The target is DUF309 domain-containing protein, an archaeal protein.

Target sequence: MKWDSELWKNNQGYLFGIDLYNFHYYWEAHEAWEGLWIASVRNSSEHRFLQGLIKLGAALLKIRMAEYEIQDLIGARNLASSGIDLLSKVGIDQFMGLEIPKFLESYQDFVNPIYDNQIPVIDRKTPRIKLMI

Starting nanobody, numbered sequentially along the chain as shown: QVQLQESGGGLVQPGGSLRLSCSASGSDFSEKLMGWYRQALGKQRELVANIFPLGVADYIDSVKGRFTISRDNAKNMVYLQMNSLKPEDTAVYFCNAKEIPARGPPRLDQYWGQGTQVTVSS

Predicted complex (target, then binder):
Amino acid sequence: MKWDSELWKNNQGYLFGIDLYNFHYYWEAHEAWEGLWIASVRNSSEHRFLQGLIKLGAALLKIRMAEYEIQDLIGARNLASSGIDLLSKVGIDQFMGLEIPKFLESYQDFVNPIYDNQIPVIDRKTPRIKLMI
Amino acid sequence: QVQLQESGGGLVQPGGSLRLSCSASGSDFSEKLMGWYRQALGKQRELVANIFPLGVADYIDSVKGRFTISRDNAKNMVYLQMNSLKPEDTAVYFCNAKEIPARGPPRLDQYWGQGTQVTVSS
């Protein structure tokens, strides 16, 4: 299904994915965004943005799972690094309501302990996606 | 630390309408998952509708098309518009708020109102 990133305020799948991410339902957030990502043009800002969000959410899911299986930190590092890189290459600082550099700074600060084999706690302090109207 | 207060319940004839309101006190209303639950006499409390911060709503099948949940984040209000009411909708209706806990990964913290009676009878 074709969609328009300039109309993001009316995109139910996008907005639901943001709410799901912010409630730590990372797998469900991926499901909400997947159709938009598949329908996006390869190498577009939209494609990088959604792929990045999906990977950043998946990294947080891996971090939560690392409390049960520490080897999930390997996947968490790979997903976080890849997602940060994708968002940094969107090329537009405010995209679909997200202030990308500000969000990435907070996200990176939160996940940095995983590179020292520490497991940050997923709770209210976990950086939220905040959409600017 | 959230206090919820419902209003708008009452007695109505089958086919009628009611609008329930829930006012929330406390911070961060715009970050909470809000909902309405109901409990009929002799039954367990059940979900009726939820609404996420950015406005996506979900309903149980028995109320779809008849009930509409909405929220006003600026006024810290959540509403349940109930149309085409049936006797089986008779229950105490509770406002509910859920949020991410301050520490740790346990289930969501949640808060309840006192409830408001809805009675649908001839």
């Amino acid at each position: 299904m074709k969609w328009d990133s300039e109309l993001w305020k009316n995109n139910q799948g996008y907005l639901f994915g943001i709410d799901l991410y912010n409630f730590h339902y990372y797998w469900e957030a991926h499901e909400a965004w997947e159709g938009l990502w598949i329908a996006s043009v390869r190498n577009s800002s939209e494609h990088r943005f959604l792929q990045g969000l999906i990977k950043l959410g998946a990294a947080l899911l891996k971090i939560r799972m690392a409390e049960y299986e520490i080897q999930d930190l390997i996947g968490a590092r790979n997903l976080a690094s890849s997602g940060i890189d994708l968002l940094s290459k969107v090329g537009i600082d405010q995209f679909m309501g997200l202030e990308i550099p500000k969000f990435l700074e907070s996200y990176q600060d939160f996940v940095n302990p995983i590179y020292d084999n520490q497991i940050p706690v997923i709770d209210r302090k976990t950086p939220r996606i905040k959409l600017m109207i | 630390q959230v206090q919820l207060q419902e209003s708008g319940g009452g007695l109505v004839q089958p086919g009628g309408s009611l609008r329930l309101s829930c006012s929330a006190s406390g911070s961060d209303f715009s970050e909470k998952l809000m909902g309405w639950y109901r409990q009929a006499l002799g039954k367990q409390r059940e979900l009726v509708a939820n609404i996420f911060p950015l406005g996506v709503a979900d309903y149980i099948d028995s109320v779809k098309g008849r009930f509409t949940i909405s929220r006003d984040n600026a006024k810290n209000m959540v509403y349940l518009q109930m149309n085409s009411l049936k006797p089986e909708d008779t229950a105490v209706y509770f406002c509910n708020a859920k949020e991410i806990p301050a520490r740790g990964p346990p289930r969501l913290d949640q808060y309840w109102g006192q409830g408001t009676q809805v009675t649908v009878s001839s």

All structures and binding effects described here were computed, and none was measured in an experiment.

Trial 1 combined three mutations of the starting design, which served as the first reference: P to K at position 53 in CDR2, and G to I at position 104 and P to A at position 105 in CDR3. The triple variant was predicted to weaken binding greatly, and the reference was kept. In the reference, the binder's P53 lay against D19 and F23 of the target, G104 only grazed V121, and P105 had no lasting contact. The model could not place the variant reliably, so its new contacts are unknown. A lysine near the acidic D19 might have been expected to help, so charge alone does not explain the result, and the three changes cannot be separated.

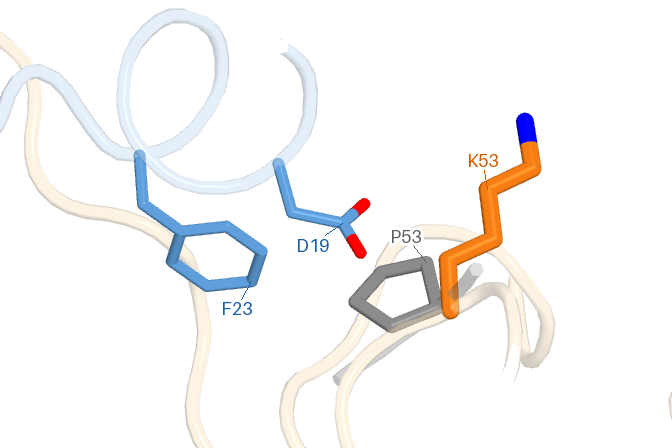
Close-up of P53K, with the old side chain in gray, the new one in orange and target residues D19 and F23 in blue; the variant is laid onto the earlier design's pose. Throughout, dashed lines are the polar contacts of just the one model drawn; the text counts only contacts that most of the models share.

Trial 2 changed three hydrophobic positions of the same reference: L to V at position 33 in CDR1, V to I at position 56 in CDR2, and L to W at position 108 in CDR3. The variant was a far poorer predicted binder, and none of the mutations was carried forward. L33 and L108 had both rested on the target's F23, while V56 had touched F16. All three replacements were still hydrophobic, so lost greasiness is an unlikely cause. The much larger tryptophan may have been hard to fit beside F23, but no dependable pose was available to test that idea.

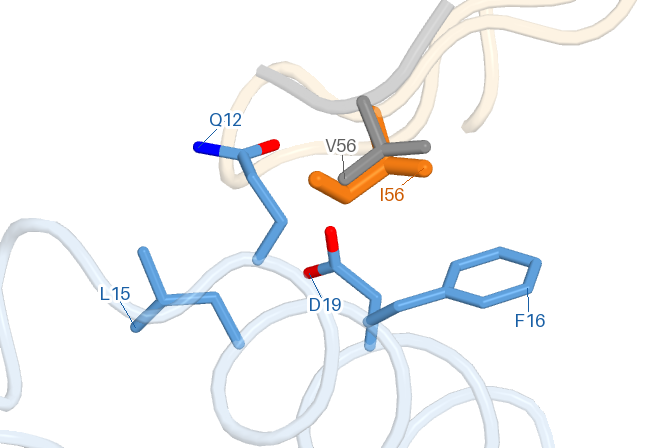
Close-up of V56I, with target residues Q12, L15, F16 and D19.

Trial 3 also began from the starting design, with L to V at position 33, V to T at position 56, and A to T at position 102 in CDR3. Predicted binding was essentially unchanged, so the reference stayed as it was. V33 kept the contact with the target's F23, and T56 kept the one with F16. T102 gained a hydrogen bond to R124, where A102 had made only slight contact with D123 and R124. Elsewhere, the binder's F52 lost its contact with F23. The new polar contact and the lost aromatic one may have roughly offset each other.

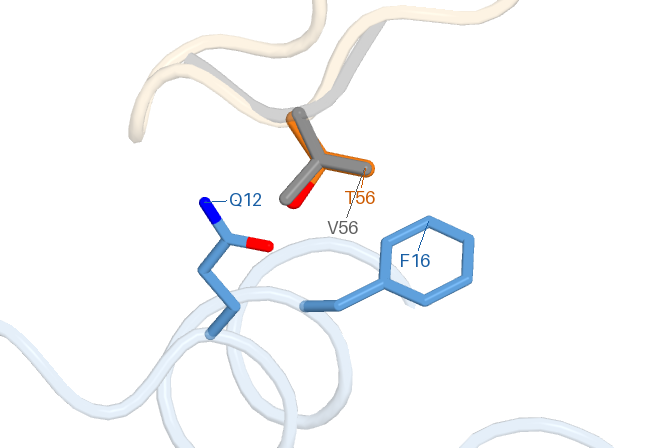
Close-up of V56T, with target residues Q12 and F16.

Trial 4 paired P to F at position 53 with G to K at position 104. The pair was predicted to destabilize the complex severely, and the starting design remained the reference. P53 had sat against D19 and F23, and G104 had lightly touched V121. Both mutations put a much larger side chain where a small one had been, so crowding is a plausible cause. The model gave no trustworthy arrangement of the variant, however, and the trial does not show which change mattered more.

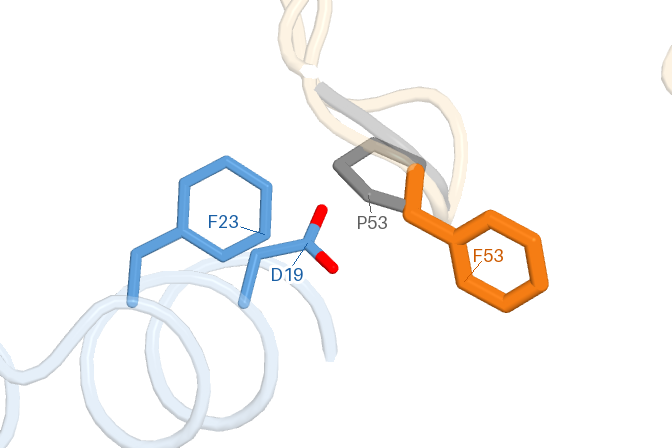
Close-up of P53F, with target residues D19 and F23.

Trial 5 introduced L to M at position 33, P to I at position 53, and A to W at position 102. The variant was predicted to impair binding strongly, and the reference did not change. Before mutation, L33 packed against the target's F23, P53 covered D19 and F23, and A102 sat at the margin of D123 and R124. Tryptophan is far bulkier than alanine and may not have fitted that margin, although the other two mutations could equally have contributed. No confident placement was obtained from which to decide.

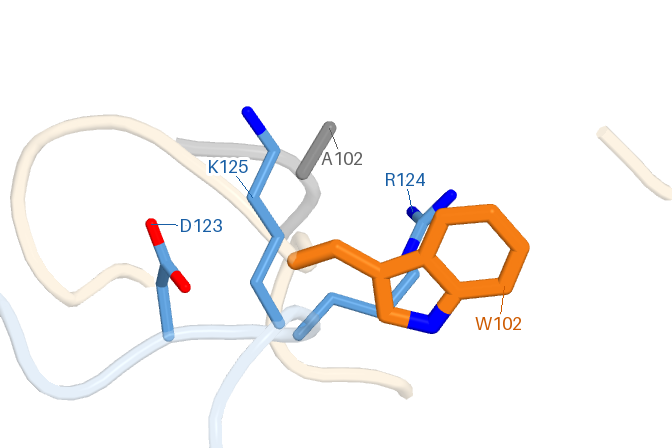
Close-up of A102W, with target residues D123, R124 and K125; the variant is laid onto the earlier design's pose.

Trial 6 made one mutation, E to Q at position 31 in CDR1. It was a much poorer predicted binder than the reference, which was retained. E31 had packed against the target's R128 and formed a salt bridge with it. Glutamine is nearly the same size as glutamate but carries no charge, so the likeliest reason is the loss of that charge pairing. Because nothing else was altered, the predicted effect belongs to this position, even though the variant's own pose was unreliable.

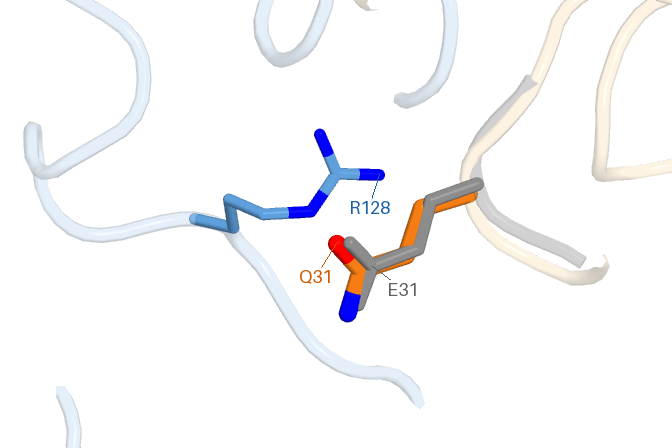
Close-up of E31Q, with target residue R128.

Trial 7 made one mutation, D to E at position 109 in CDR3. It was predicted to strengthen binding, and E109 became part of the new reference. D109 had made only marginal contact with the target's R124, whereas E109 formed a salt bridge with it. Both side chains are acidic, but glutamate is longer, which probably let its charge reach the arginine. With no other mutation present, the predicted gain can be assigned to this change.

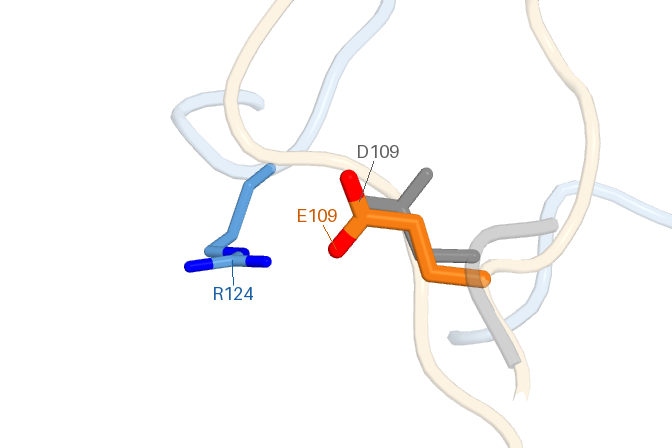
Close-up of D109E, with target residue R124.

Trial 8 tested I to F at position 100 in CDR3, on the reference containing E109. The mutation was predicted to weaken binding greatly, and I100 was kept. I100 had been among the most connected binder residues, lying against F23, H24, D123 and R124 of the target, with a hydrogen bond from its backbone to R124. Phenylalanine is also hydrophobic but is larger and flat, so it may have been a poor fit for a space that suited isoleucine. The variant had no well-defined pose to confirm this.

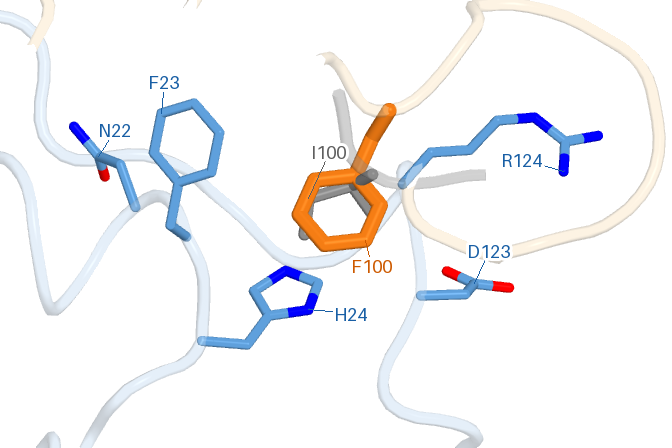
Close-up of I100F, with target residues N22, F23, H24, D123 and R124.

Trial 9 combined L to V at position 33, P to T at position 53, and L to F at position 108. The combination was predicted to destabilize the complex strongly, and the reference was unchanged. All three original residues had touched the target's F23, and P53 had also touched D19. Valine at position 33 had been tolerated in trial 3, alongside other mutations, which shifts some suspicion toward positions 53 and 108. That remains an inference, since the contacts of this variant could not be modelled with confidence.

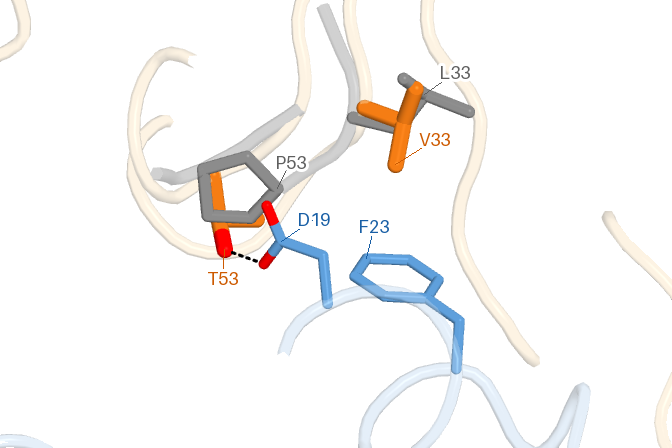
Close-up of P53T and L33V, with target residues D19 and F23.

Trial 10 joined E to P at position 31 with E to D at position 99 in CDR3. This variant was a far poorer predicted binder, and neither mutation was retained. E31 had held the target's R128 through a salt bridge, and E99 had done the same with R124. Proline has no charge to offer R128, which fits the predicted loss seen with glutamine at position 31. Aspartate keeps the negative charge but is shorter, so its share of the effect is unclear.

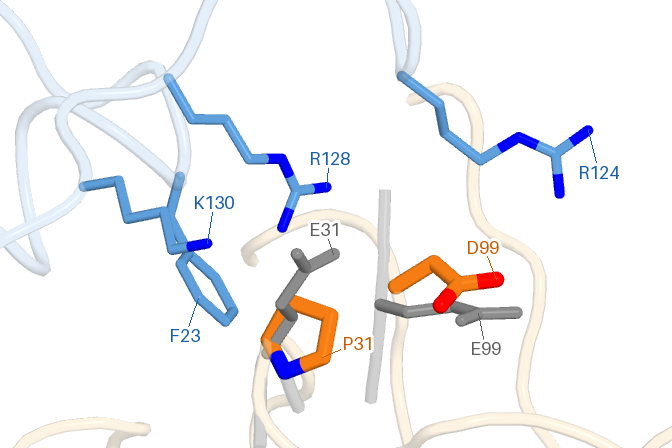
Close-up of E99D and E31P, with target residues F23, R124, R128 and K130.

Trial 11 brought together L to R at position 54 in CDR2, E to D at position 99, and A to G at position 102. Binding was predicted to be much weaker, and the reference stood. L54 had nestled against L15, I18 and D19 of the target, while its backbone formed a hydrogen bond to D19. Arginine could in principle attract D19, but its charge is poorly suited to the hydrophobic L15 and I18, which may explain part of the result. The changes at positions 99 and 102 leave that uncertain, as does the lack of a reliable pose.

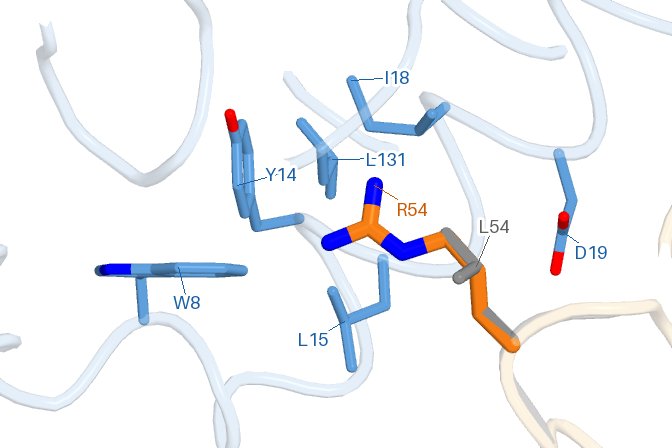
Close-up of L54R, with target residues W8, Y14, L15, I18, D19 and L131; the variant is laid onto the earlier design's pose.

Trial 12 placed F to W at position 52 and V to R at position 56, both in CDR2, together with A to V at position 102. The variant was predicted to improve binding, and all three mutations entered the reference. F52 had rested on the target's F16 and D19, while W52 reached F16, D19, L20, F23 and Y25. R56 still packed against F16, and V102 made the same slight contact with D123 and R124 as alanine had. The larger aromatic surface of tryptophan is the clearest candidate for the gain, though the three mutations were not tested apart.

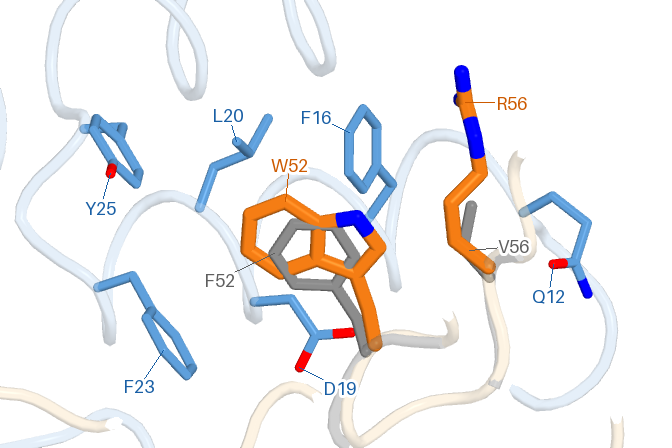
Close-up of F52W and V56R, with target residues Q12, F16, D19, L20, F23 and Y25.

Trial 13 set E to D at position 31 beside E to R at position 109. The pair was predicted to impair binding severely, so both glutamates stayed. E31 had been paired with the target's R128, and E109 with R124. Arginine at position 109 would put positive charge near a positively charged target residue, making repulsion a reasonable explanation. The shorter aspartate at position 31 may also have cost something, but the two effects cannot be divided.

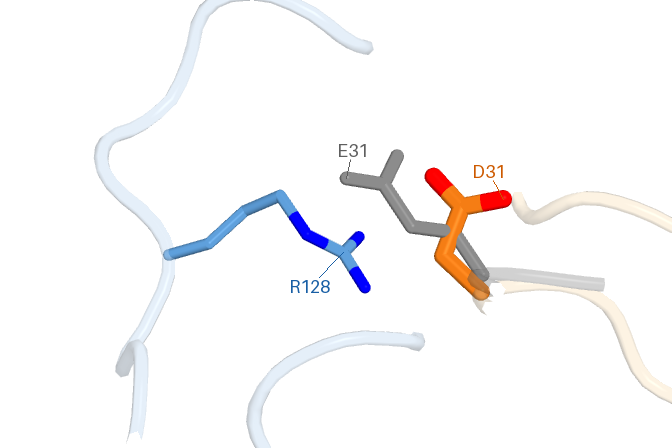
Close-up of E31D, with target residue R128; the variant is laid onto the earlier design's pose.

Trial 14 tested R to M at position 56 and E to M at position 99. The double variant was predicted to bind much more weakly, and the reference was kept. M56 still lay against the target's F16, as R56 had. At position 99, the salt bridge to R124 disappeared, and M99 made only faint contact with F23 and R124. Losing the negative charge opposite R124 is therefore the more visible cause, although a contribution from position 56 cannot be excluded.

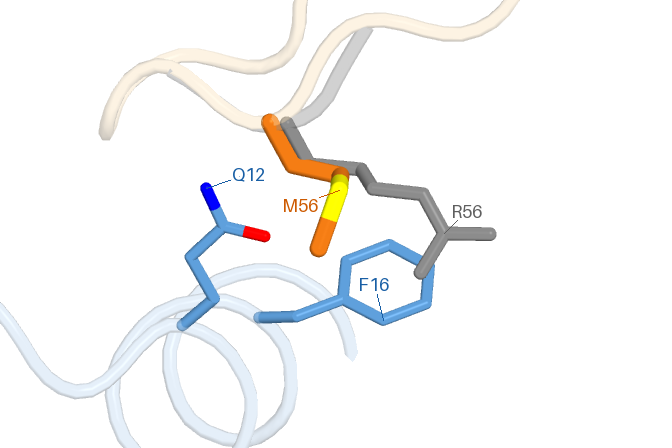
Close-up of R56M, with target residues Q12 and F16.

Trial 15 altered three positions: E to I at position 31, V to I at position 102, and E to Y at position 109. The result was a far poorer predicted binder, and no mutation was adopted. E31 and E109 had formed salt bridges with the target's R128 and R124, respectively, while V102 had only skimmed D123 and R124. Neither isoleucine nor tyrosine carries the negative charge that those arginines had been paired with, which probably accounts for much of the predicted loss. The role of V102I could not be isolated.

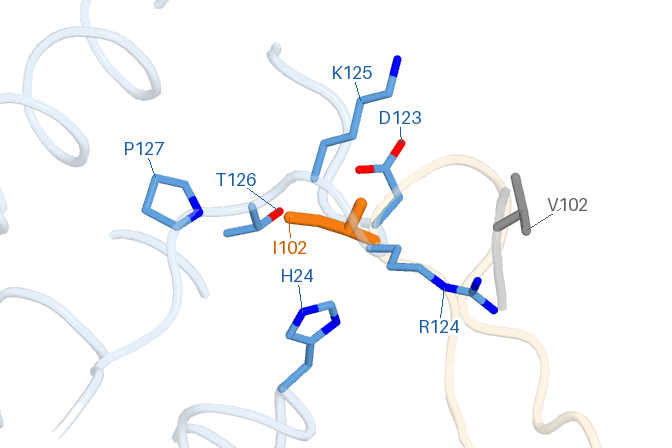
Close-up of V102I, with target residues H24, D123, R124, K125, T126 and P127; the variant is laid onto the earlier design's pose.

Trial 16 coupled P to L at position 101 in CDR3 with E to P at position 109. It was predicted to destabilize the complex greatly, leaving the reference in place. P109 had no stable contact with the target, so the salt bridge from E109 to R124 was gone. L101 shifted its light contact from R124 to F23 and H24, and nearby I100 lost both its packing on R124 and its backbone hydrogen bond to that residue. The loss of several contacts to R124 is consistent with the prediction, whichever mutation began it.

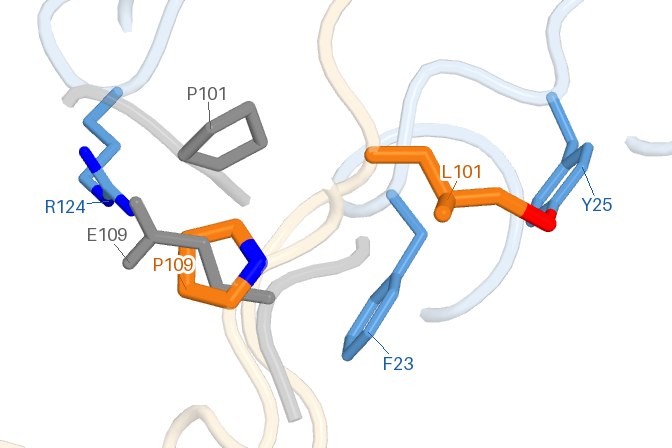
Close-up of P101L and E109P, with target residues F23, Y25 and R124; the old binder is laid onto the new pose.

Trial 17 replaced two neighboring prolines in CDR3, with P to S at position 105 and P to L at position 106. The variant was a better predicted binder, and S105 and L106 joined the reference. Neither proline had held a lasting contact with the target, and S105 made none either. L106, however, packed against the target's R64, and P101 gained a backbone-to-backbone hydrogen bond with R124. Leucine's longer side chain may have supplied the new contact, but the contribution of S105 was not separated.

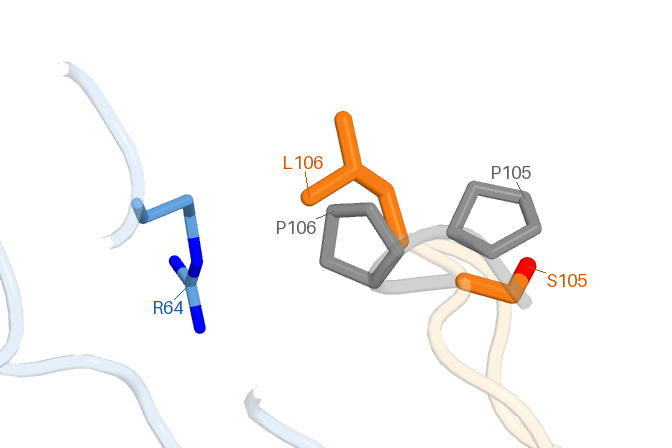
Close-up of P106L and P105S, with target residue R64.

Trial 18 introduced L to F at position 54 and G to S at position 55, both in CDR2, with L to F at position 108. The variant was predicted to weaken binding greatly, and its mutations were not carried forward. F54 gained contact with the target's F16, L20 and F23 and kept D19, but lost L15, I18 and the backbone hydrogen bond to D19. S55 lost a slight contact with D19, F108 moved from F23 to Y25, and P101 lost its backbone hydrogen bond with R124. The larger phenylalanines may have disturbed a close fit, though their effects were not separated.

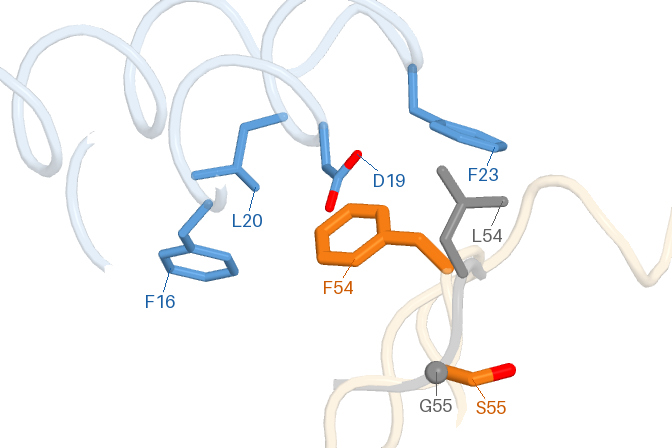
Close-up of L54F and G55S, with target residues F16, D19, L20 and F23; the old binder is laid onto the new pose.

The best predicted binder was therefore the reference from trial 17, which carried W52, R56, V102, S105, L106 and E109. It was predicted to bind far more strongly than the starting design.

Final nanobody: QVQLQESGGGLVQPGGSLRLSCSASGSDFSEKLMGWYRQALGKQRELVANIWPLGRADYIDSVKGRFTISRDNAKNMVYLQMNSLKPEDTAVYFCNAKEIPVRGSLRLEQYWGQGTQVTVSS

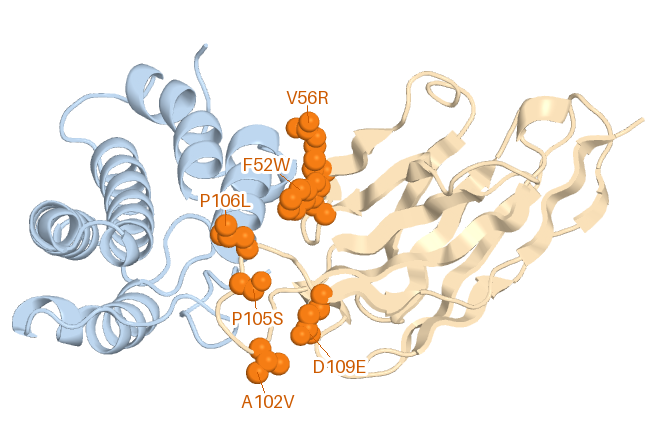
The whole final complex, with the target in pale blue, the binder in pale orange and the side chains that differ from the start as orange spheres.

Taken together, the predictions favor a binder that offers negative charge to the target's arginines and a well-fitted hydrophobic surface to its helices. Position 31 should stay glutamate, facing R128: removing only its charge was predicted to be very costly, and every other replacement there also failed, though in company. Position 109 favors glutamate opposite R124, where aspartate was predicted to be weaker and arginine, tyrosine and proline appeared only in failed combinations. Glutamate is also the safest choice at position 99, although its replacements were never tested alone.

Around F16, L20, F23 and Y25, a broad aromatic side chain at position 52 is favored, with the caution that W52 arrived alongside two other mutations. Position 100 favors isoleucine over phenylalanine, a comparison made in isolation. Leucine is the prudent choice at positions 54 and 108, and proline at position 53, because every tested substitution there belonged to a failed combination. Position 33 is perhaps more forgiving, since valine was tolerated once. Position 56 accepted threonine and arginine in some combinations, and leucine at position 106 may add useful contact with R64.

What the predictions advise against is removing or reversing the acidic charges near R124 and R128, and enlarging side chains that already fit closely. Added bulk was not always harmful, as W52 and L106 suggest, but it seemed to help only where it brought new contacts without losing established ones.